# Tuning an antibody Fv against a bacterial regulatory protein

The starting design is an antibody Fv that sits against a largely helical patch on its target, a regulatory protein from Gammaproteobacteria.

Target sequence: MENLKHIIDSLGAAKVADLCGLSVRAVYKWRTSNSLPRTEYTGETRYSEILSQALEGSVSAEEIRHFSKPIKSGSAIIA

Starting design: VH: QVQLQESGPGLVKPSETLSLTCAVSGHSISSGYLWGWIRQPPGRGLEWIGSIYYTGNTTTNPSLKSRATISVDTSKNQFSLKLNSVTAADTAVYYCAREDLLREAVDYWGQGTLVTVSS VL: DIQLTQSPSFLSASVGDRVTIICRASQGSDDPVAWYQQKPGKAPKLLIYADDILESGVPSRFSGSGSGTEFTLTISSLQPEDFATYYCQQDTDDGLTFGQGTKVEIK

Folding the sequences together gives this model.
Amino acid sequence: MENLKHIIDSLGAAKVADLCGLSVRAVYKWRTSNSLPRTEYTGETRYSEILSQALEGSVSAEEIRHFSKPIKSGSAIIA
Amino acid sequence: QVQLQESGPGLVKPSETLSLTCAVSGHSISSGYLWGWIRQPPGRGLEWIGSIYYTGNTTTNPSLKSRATISVDTSKNQFSLKLNSVTAADTAVYYCAREDLLREAVDYWGQGTLVTVSS
Amino acid sequence: DIQLTQSPSFLSASVGDRVTIICRASQGSDDPVAWYQQKPGKAPKLLIYADDILESGVPSRFSGSGSGTEFTLTISSLQPEDFATYYCQQDTDDGLTFGQGTKVEIK
Repeated sequence: MENLKHIIDSLGAAKVADLCGLSVRAVYKWRTSNSLPRTEYTGETRYSEILSQALEGSVSAEEIRHFSKPIKSGSAIIA
Repeated sequence: QVQLQESGPGLVKPSETLSLTCAVSGHSISSGYLWGWIRQPPGRGLEWIGSIYYTGNTTTNPSLKSRATISVDTSKNQFSLKLNSVTAADTAVYYCAREDLLREAVDYWGQGTLVTVSS
Repeated sequence: DIQLTQSPSFLSASVGDRVTIICRASQGSDDPVAWYQQKPGKAPKLLIYADDILESGVPSRFSGSGSGTEFTLTISSLQPEDFATYYCQQDTDDGLTFGQGTKVEIK
């Protein structure tokens, strides 16, 4: 699993939403942006740990946080 | 080019079900976009009704959740709205919409169709 | 349950005026604001997304700013084609919410 989009597709968006206590719309936003929310990087949330456990550890929480990092505002949009 | 076109009856009797379909052309509905319904009573503001992902998952405005059902037919490249138990308050122009989750905005709107609830 | 309140709801302005419309969210969030223009009998048109990014083809006299609970749309020099109703919108985790609209009319 190479990115957050593939993780969500593998688990199913509805399952991810249920596990994380979120709306399915929130998970679709993660899928589209290929990023986790700011709160994951401040330590306020631990979604990457939930995802890693759902994958039975095949991708670590640290790896998930690494490749799911948001692109900062003001960065050029890559087409 | 992407086009969205609403269709359905323009007149609905009170207590009956409002039913609309949006035909999408120039783009596959089986995509990363959300497909939504937004309404506007004459002379008033915009109210989001809800949206659907092509796999069938929906999010609906809490004020309408008990009455509104949104569905998708990927084989026809269409999505639909049913609104139950309508009253005169449901008279509005109904727009179908493409919601872009990356931009977090509606980038394409249908032309709108007026639905009047009257006996 | 986030509500967006626009101020003013109505304004009267002359061609060439600088116009500022405010959108206030009932709760602070990381959710960005989009702005729409609507002329009578037409569907809304996207002007600005992500607080301050102009949609393709939108004139540079339009600009957006803000964060948290307060966002603004500014028209630096009002043109005849800008007399319309303007809406702000947030895309929250529970769906879209719109401000009540600001009607801009000729003084």

HC and LC mark the antibody's heavy and light chains, each numbered sequentially, and unprefixed residues belong to the target. All structures and effects on binding are computed, not measured, and reflect how a structure prediction model rates the interface.

Target R25 lies between the two chains, packing against HC L34 and HC T59, hydrogen bonding to HC S51 and forming salt bridges with HC E99 and LC D91. K29 pairs with HC E104, LC D91 and LC D93, while Y28 rests against CDR-H2 and HC L101. Each mutant is built on, and compared with, the best design so far, called the working design.

## Around R25 and K29

Predicted affinity for the HC E99Q/HC L101V/LC D93P mutant drops sharply, and the model cannot place it reliably. Glutamine lacks the charge that pairs with R25, valine has less reach toward Y28 and T32, and proline removes an acid from K29 while constraining CDR-L3. Any of these could be responsible.

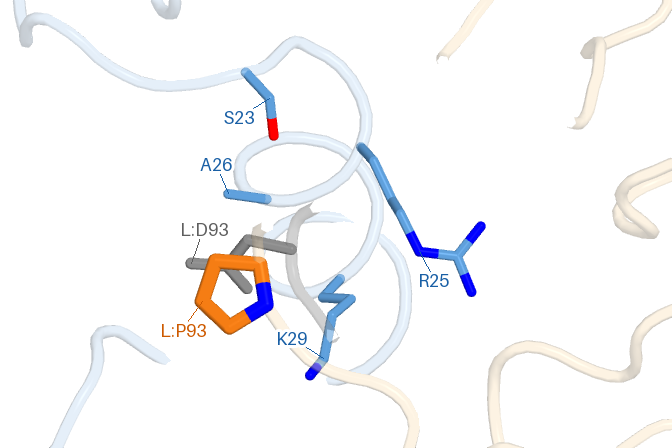
LC D93P beside target S23, R25, A26 and K29, with the old side chain gray, the new one orange and target residues blue. Throughout, dashed lines are the polar contacts of just the one model drawn; the discussion ignores those that don't recur across predictions.

By the model's reckoning, LC D31Y binds more strongly than the starting design, and it becomes the working design. Both aspartate and tyrosine only graze K29 from this CDR-L1 position, and the new contact lies elsewhere, between HC L102 and S33. The contacts do not readily explain the gain.

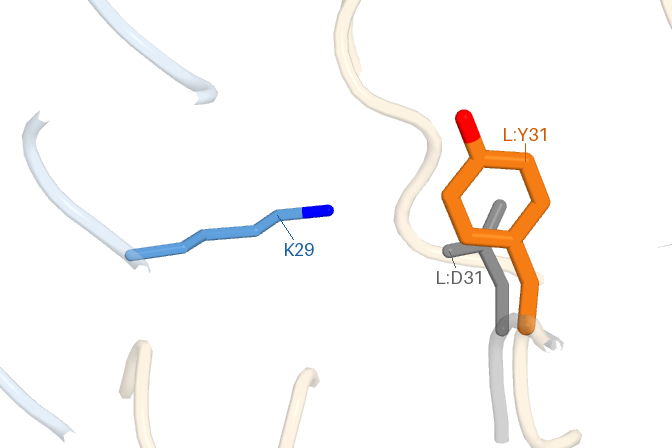
LC D31Y with target K29.

The HC L34R/HC T58L/LC D30W mutant loses much of its predicted affinity and has no dependable pose. HC L34 packs against R25, so arginine there would bring like charges together. Tryptophan also removes the acid that pairs LC D30 with R38, whereas HC T58 hardly meets V24.

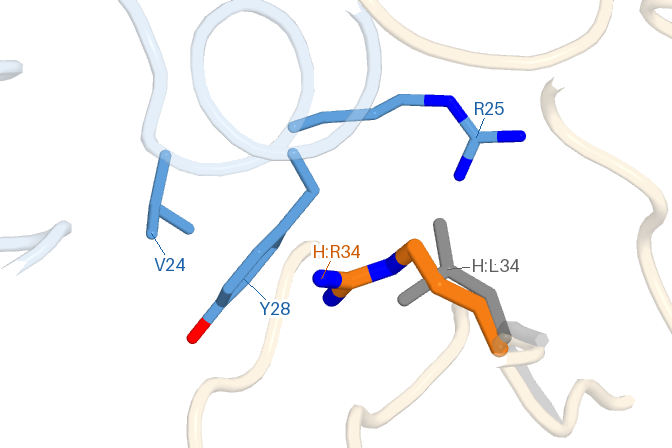
HC L34R laid onto the earlier pose, near target V24, R25 and Y28.

## CDR-H2 and the neighboring loops

Computed affinity for HC T59D/HC L102E/LC D91S goes up, and all three mutations are carried forward. HC D59 replaces packing on R25 with a salt bridge and also touches S23. HC E102 trades packing on T32 and S33 for a salt bridge to R31. LC S91 gives up the bridges to R25 and K29 but keeps the backbone hydrogen bond with K29.

Elsewhere, HC Y53 gains packing on A14 and V24 and a hydrogen bond to Y28, while the LC D30 bridge to R38 and some packing on Y28 and T32 disappear. The acids may now be better distributed among the target's basic residues, though no single mutation can take the credit.

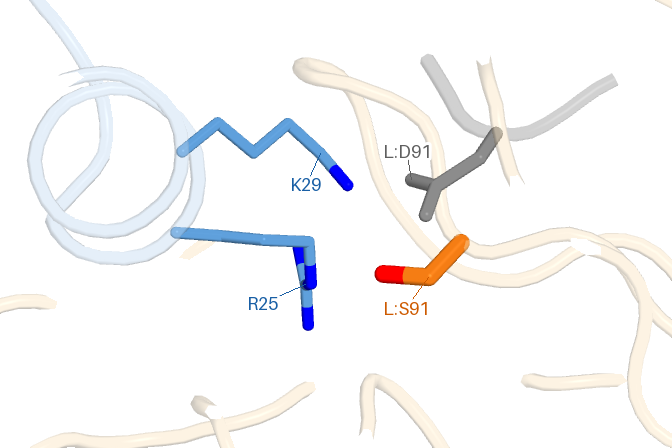
LC D91S with target R25 and K29.

The model rates HC N57H/HC A105V/LC G95R a stronger binder, making it the new working design. Histidine keeps the asparagine's contacts with A14 and V24 and its hydrogen bond to D18, and its ring adds packing on D18. HC position 105 stays clear of the target, and LC position 95 still only brushes R25. LC S91 gains a hydrogen bond to R25, while HC D59 leaves S23. A snugger histidine is a plausible cause, but its effect is not isolated.

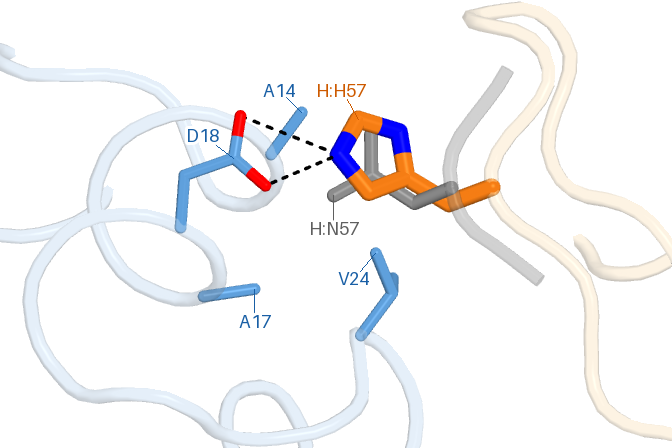
HC N57H with target A14, A17, D18 and V24.

The HC Y53V/LC D93H/LC R95Y mutant suffers a large predicted loss of affinity, with no trustworthy pose. Valine can neither span A14, V24 and Y28 as the tyrosine does nor supply its hydroxyl. The two new rings in CDR-L3, near A26 and R25, may also interfere.

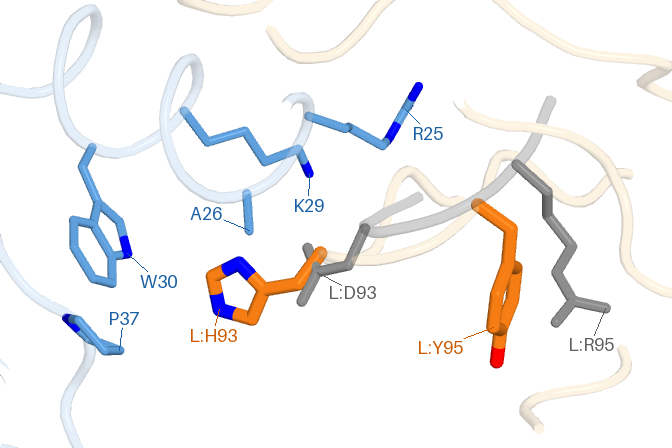
LC D93H/LC R95Y near target R25, A26 and K29.

## The face bearing Y28 and K29

Predicted affinity for HC E104K/LC Y31W/LC R95N goes down. Lysine turns the HC E104 salt bridge with K29 into mere packing between like charges. Tryptophan extends the tyrosine's packing from K29, which it contacts in the working design, to R25. R25 gains backbone hydrogen bonds with LC N95 and LC T92 but loses its bonds to HC S51, HC D59 and LC S91. These losses probably outweigh the gains, even though LC D30 now pairs with K29.

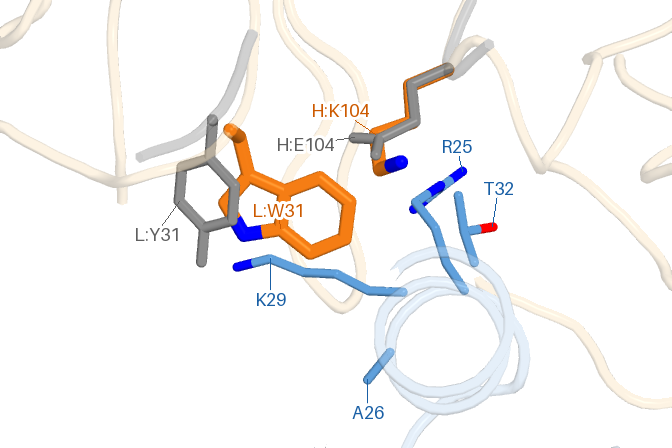
LC Y31W/HC E104K with target R25, A26, K29 and T32.

By the model's estimate, HC G32S/HC L101F/LC Y31I is a weaker binder than the working design. Serine adds packing and a hydrogen bond at Y28, which glycine scarcely reaches, and LC D93 gains a backbone bond with A26. However, phenylalanine keeps only Y28 of the leucine's partners, losing R25, and isoleucine barely reaches K29. Thinner cover over these basic side chains may be the cost.

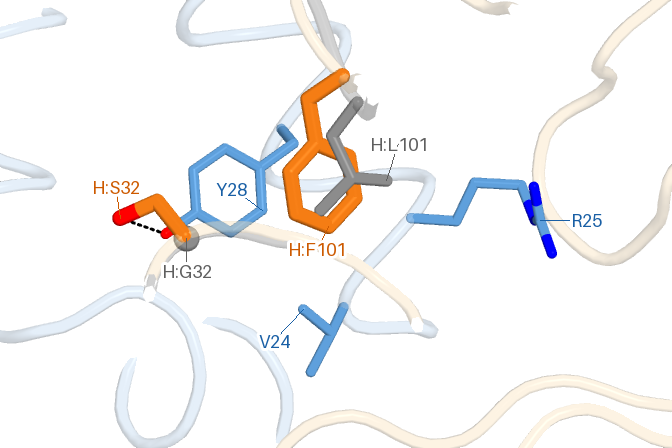
HC L101F/HC G32S with target V24, R25 and Y28.

The HC S51F/HC Y53K/HC E102L mutant loses predicted affinity heavily and cannot be positioned with confidence. Phenylalanine puts bulk where a small hydroxyl bonds to R25, lysine replaces the ring lying across A14, V24 and Y28, and leucine cannot form the salt bridge to R31.

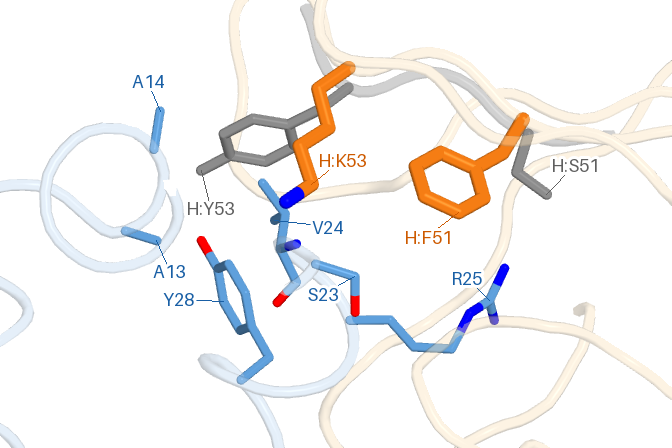
HC Y53K/HC S51F laid onto the earlier pose, near target A14, V24, R25 and Y28.

## CDR-L3 and the pocket around R25

Computed affinity for LC D93L stays about the same, so the mutation is not adopted. Leucine retains the backbone hydrogen bond with S23 and the packing on A26, and adds packing on K29. The aspartate no longer bridges to K29 in the working design, which may explain why its charge is dispensable.

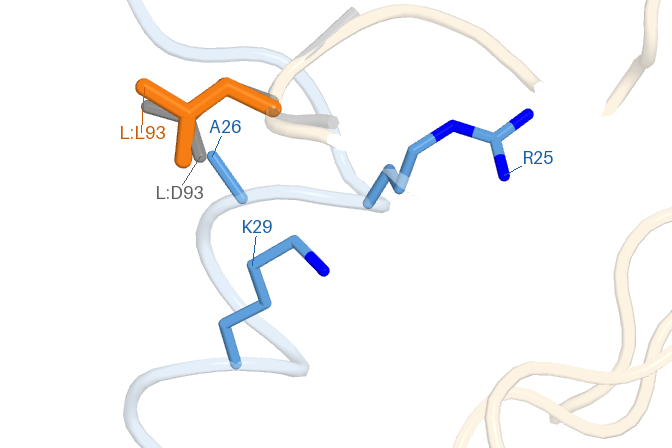
LC D93L with target R25, A26 and K29.

The model judges HC D59S/LC G28F/LC S91D a far weaker binder. Serine gives up the HC D59 bridge to R25, while the restored LC D91 bridges to R25 and K29 again. LC position 28 makes no steady contact either way. The pose shifts: HC Y53 loses its packing on A14 and V24, and its hydrogen bond to Y28 passes to HC T55 and HC H57. Where an acid sits seems to matter more than how many salt bridges it makes.

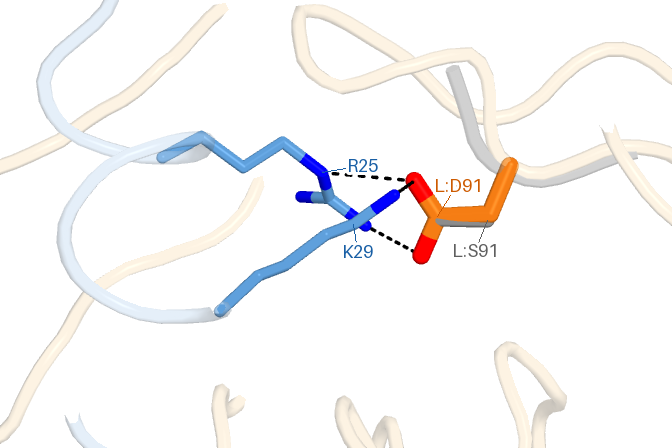
LC S91D with target R25 and K29, the old binder laid onto the new pose.

The HC Y53W/HC D59E/LC R95G mutant loses a great deal of modelled affinity. Tryptophan packs only on Y28, without the tyrosine's hydrogen bond or its contacts with A14 and V24, and HC H57 also leaves A14. Glutamate preserves the bridge to R25, and LC position 95 remains marginal. Disturbed CDR-H2 packing is the most visible suspect.

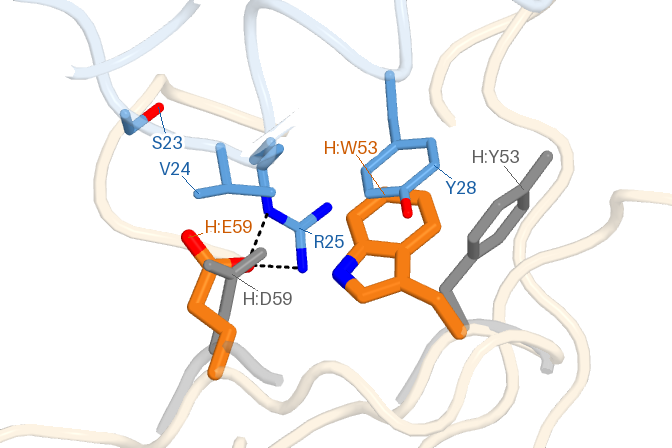
HC Y53W/HC D59E with target S23, V24, R25 and Y28, the old binder laid onto the new pose.

Predicted affinity for HC E99Y falls steeply, and no reliable pose emerges. This lone mutation replaces the CDR-H3 carboxylate that pairs with R25 by a large neutral ring. Lost charge, crowding or both could account for the drop.

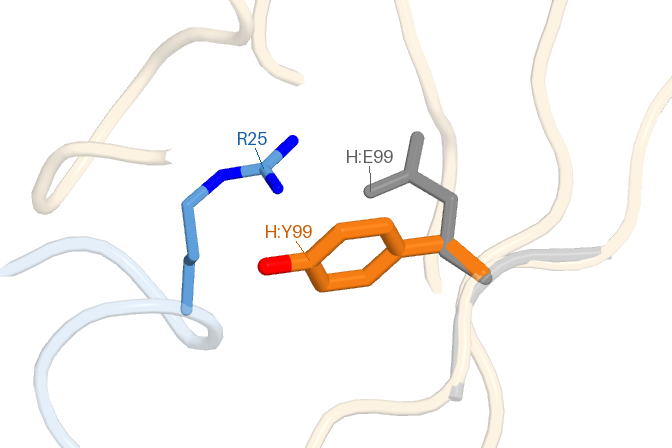
HC E99Y laid onto the earlier pose, beside target R25.

By the model's reckoning, LC S91G/LC D93E/LC L96Q binds far more weakly than the working design. Glycine keeps the backbone bond with K29 but loses the serine's hydrogen bond to R25. Glutamate retains the aspartate's contacts and adds a backbone bond with A26, while LC position 96 skims R25 as before. These modest changes do not fully explain so large a loss.

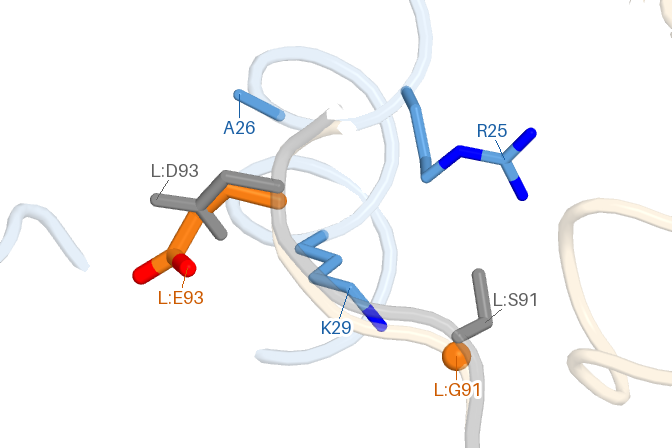
LC D93E/LC S91G with target R25, A26 and K29.

## The floor and rim of the binding site

The HC L34V/LC D30Y/LC L96F mutant gives up much of its predicted affinity, and its placement is uncertain. The shorter valine may withdraw support from R25, while phenylalanine could crowd the same arginine. LC D30, at the rim, only grazes I77 in the working design.

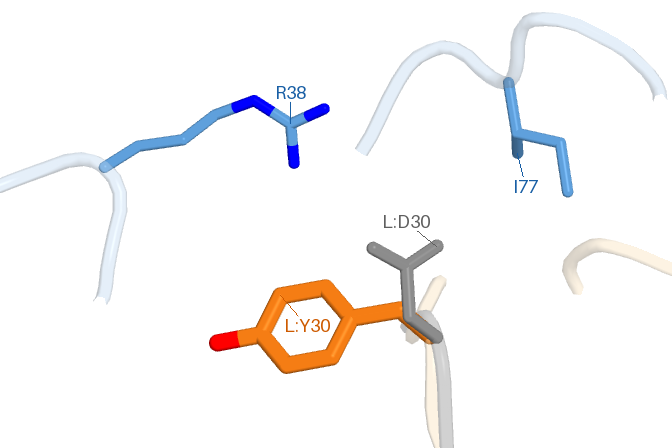
LC D30Y laid onto the earlier pose, near target R38 and I77.

Computed affinity for HC L101F/LC T92E/LC D93I goes down. Phenylalanine again keeps Y28 and loses R25, here adding a backbone hydrogen bond with T32. The new glutamate, like the threonine, barely meets R25 and K29. Isoleucine keeps the aspartate's contacts and adds a backbone bond with A26, and LC L96 now packs on R25. HC L101F appears in two weaker mutants, which casts suspicion on it without proving it responsible.

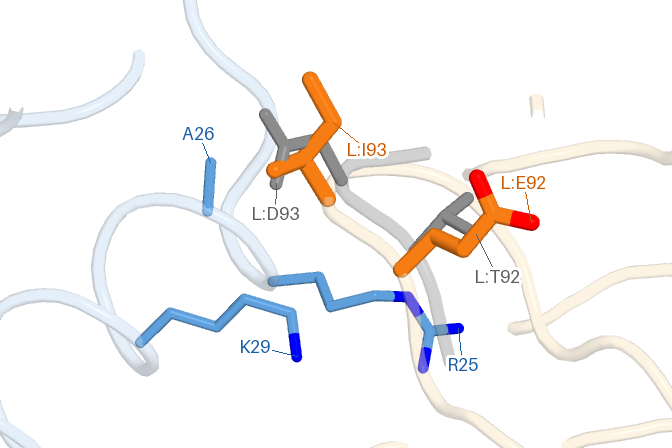
LC D93I/LC T92E with target R25, A26 and K29.

## What the target wants

The best design combines HC N57H/T59D/L102E/A105V with LC D31Y/D91S/G95R. It is predicted to bind far better than the starting design, with a confidently modelled interface.

Final design: VH: QVQLQESGPGLVKPSETLSLTCAVSGHSISSGYLWGWIRQPPGRGLEWIGSIYYTGHTDTNPSLKSRATISVDTSKNQFSLKLNSVTAADTAVYYCAREDLEREVVDYWGQGTLVTVSS VL: DIQLTQSPSFLSASVGDRVTIICRASQGSDYPVAWYQQKPGKAPKLLIYADDILESGVPSRFSGSGSGTEFTLTISSLQPEDFATYYCQQSTDDRLTFGQGTKVEIK

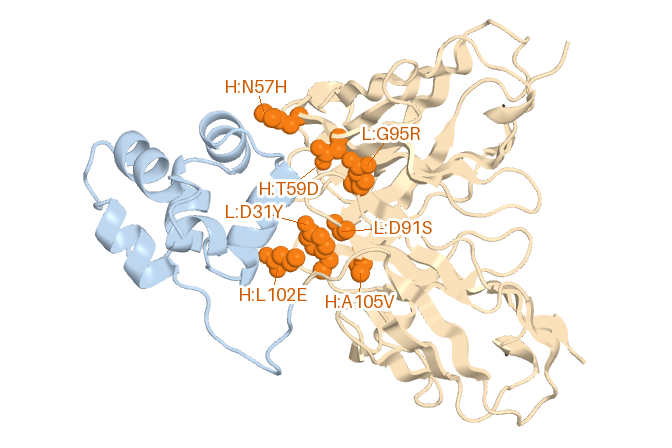
The final complex, with the target pale blue, the binder pale orange and the side chains that differ from the start as orange spheres.

The predictions favor a close-fitting pocket for R25: acids at HC E99 and HC D59, small hydroxyls at HC S51 and LC S91, and leucines at HC L34 and HC L101. They favor further acids at HC E104 for K29 and HC E102 for R31, with LC Y31 lying against K29. In CDR-H2, the preferred arrangement has HC Y53 spanning A14, V24 and Y28, and HC H57 bonding to D18. LC position 93 hydrogen bonds through the backbone and accepts leucine as readily as aspartate.

The changes to avoid are removing the acids that meet R25, reversing the charge opposite K29, crowding or hollowing the R25 pocket, and replacing HC Y53. The evidence is most direct for keeping HC E99 and LC Y31, since most other preferences are inferred from mutations made together.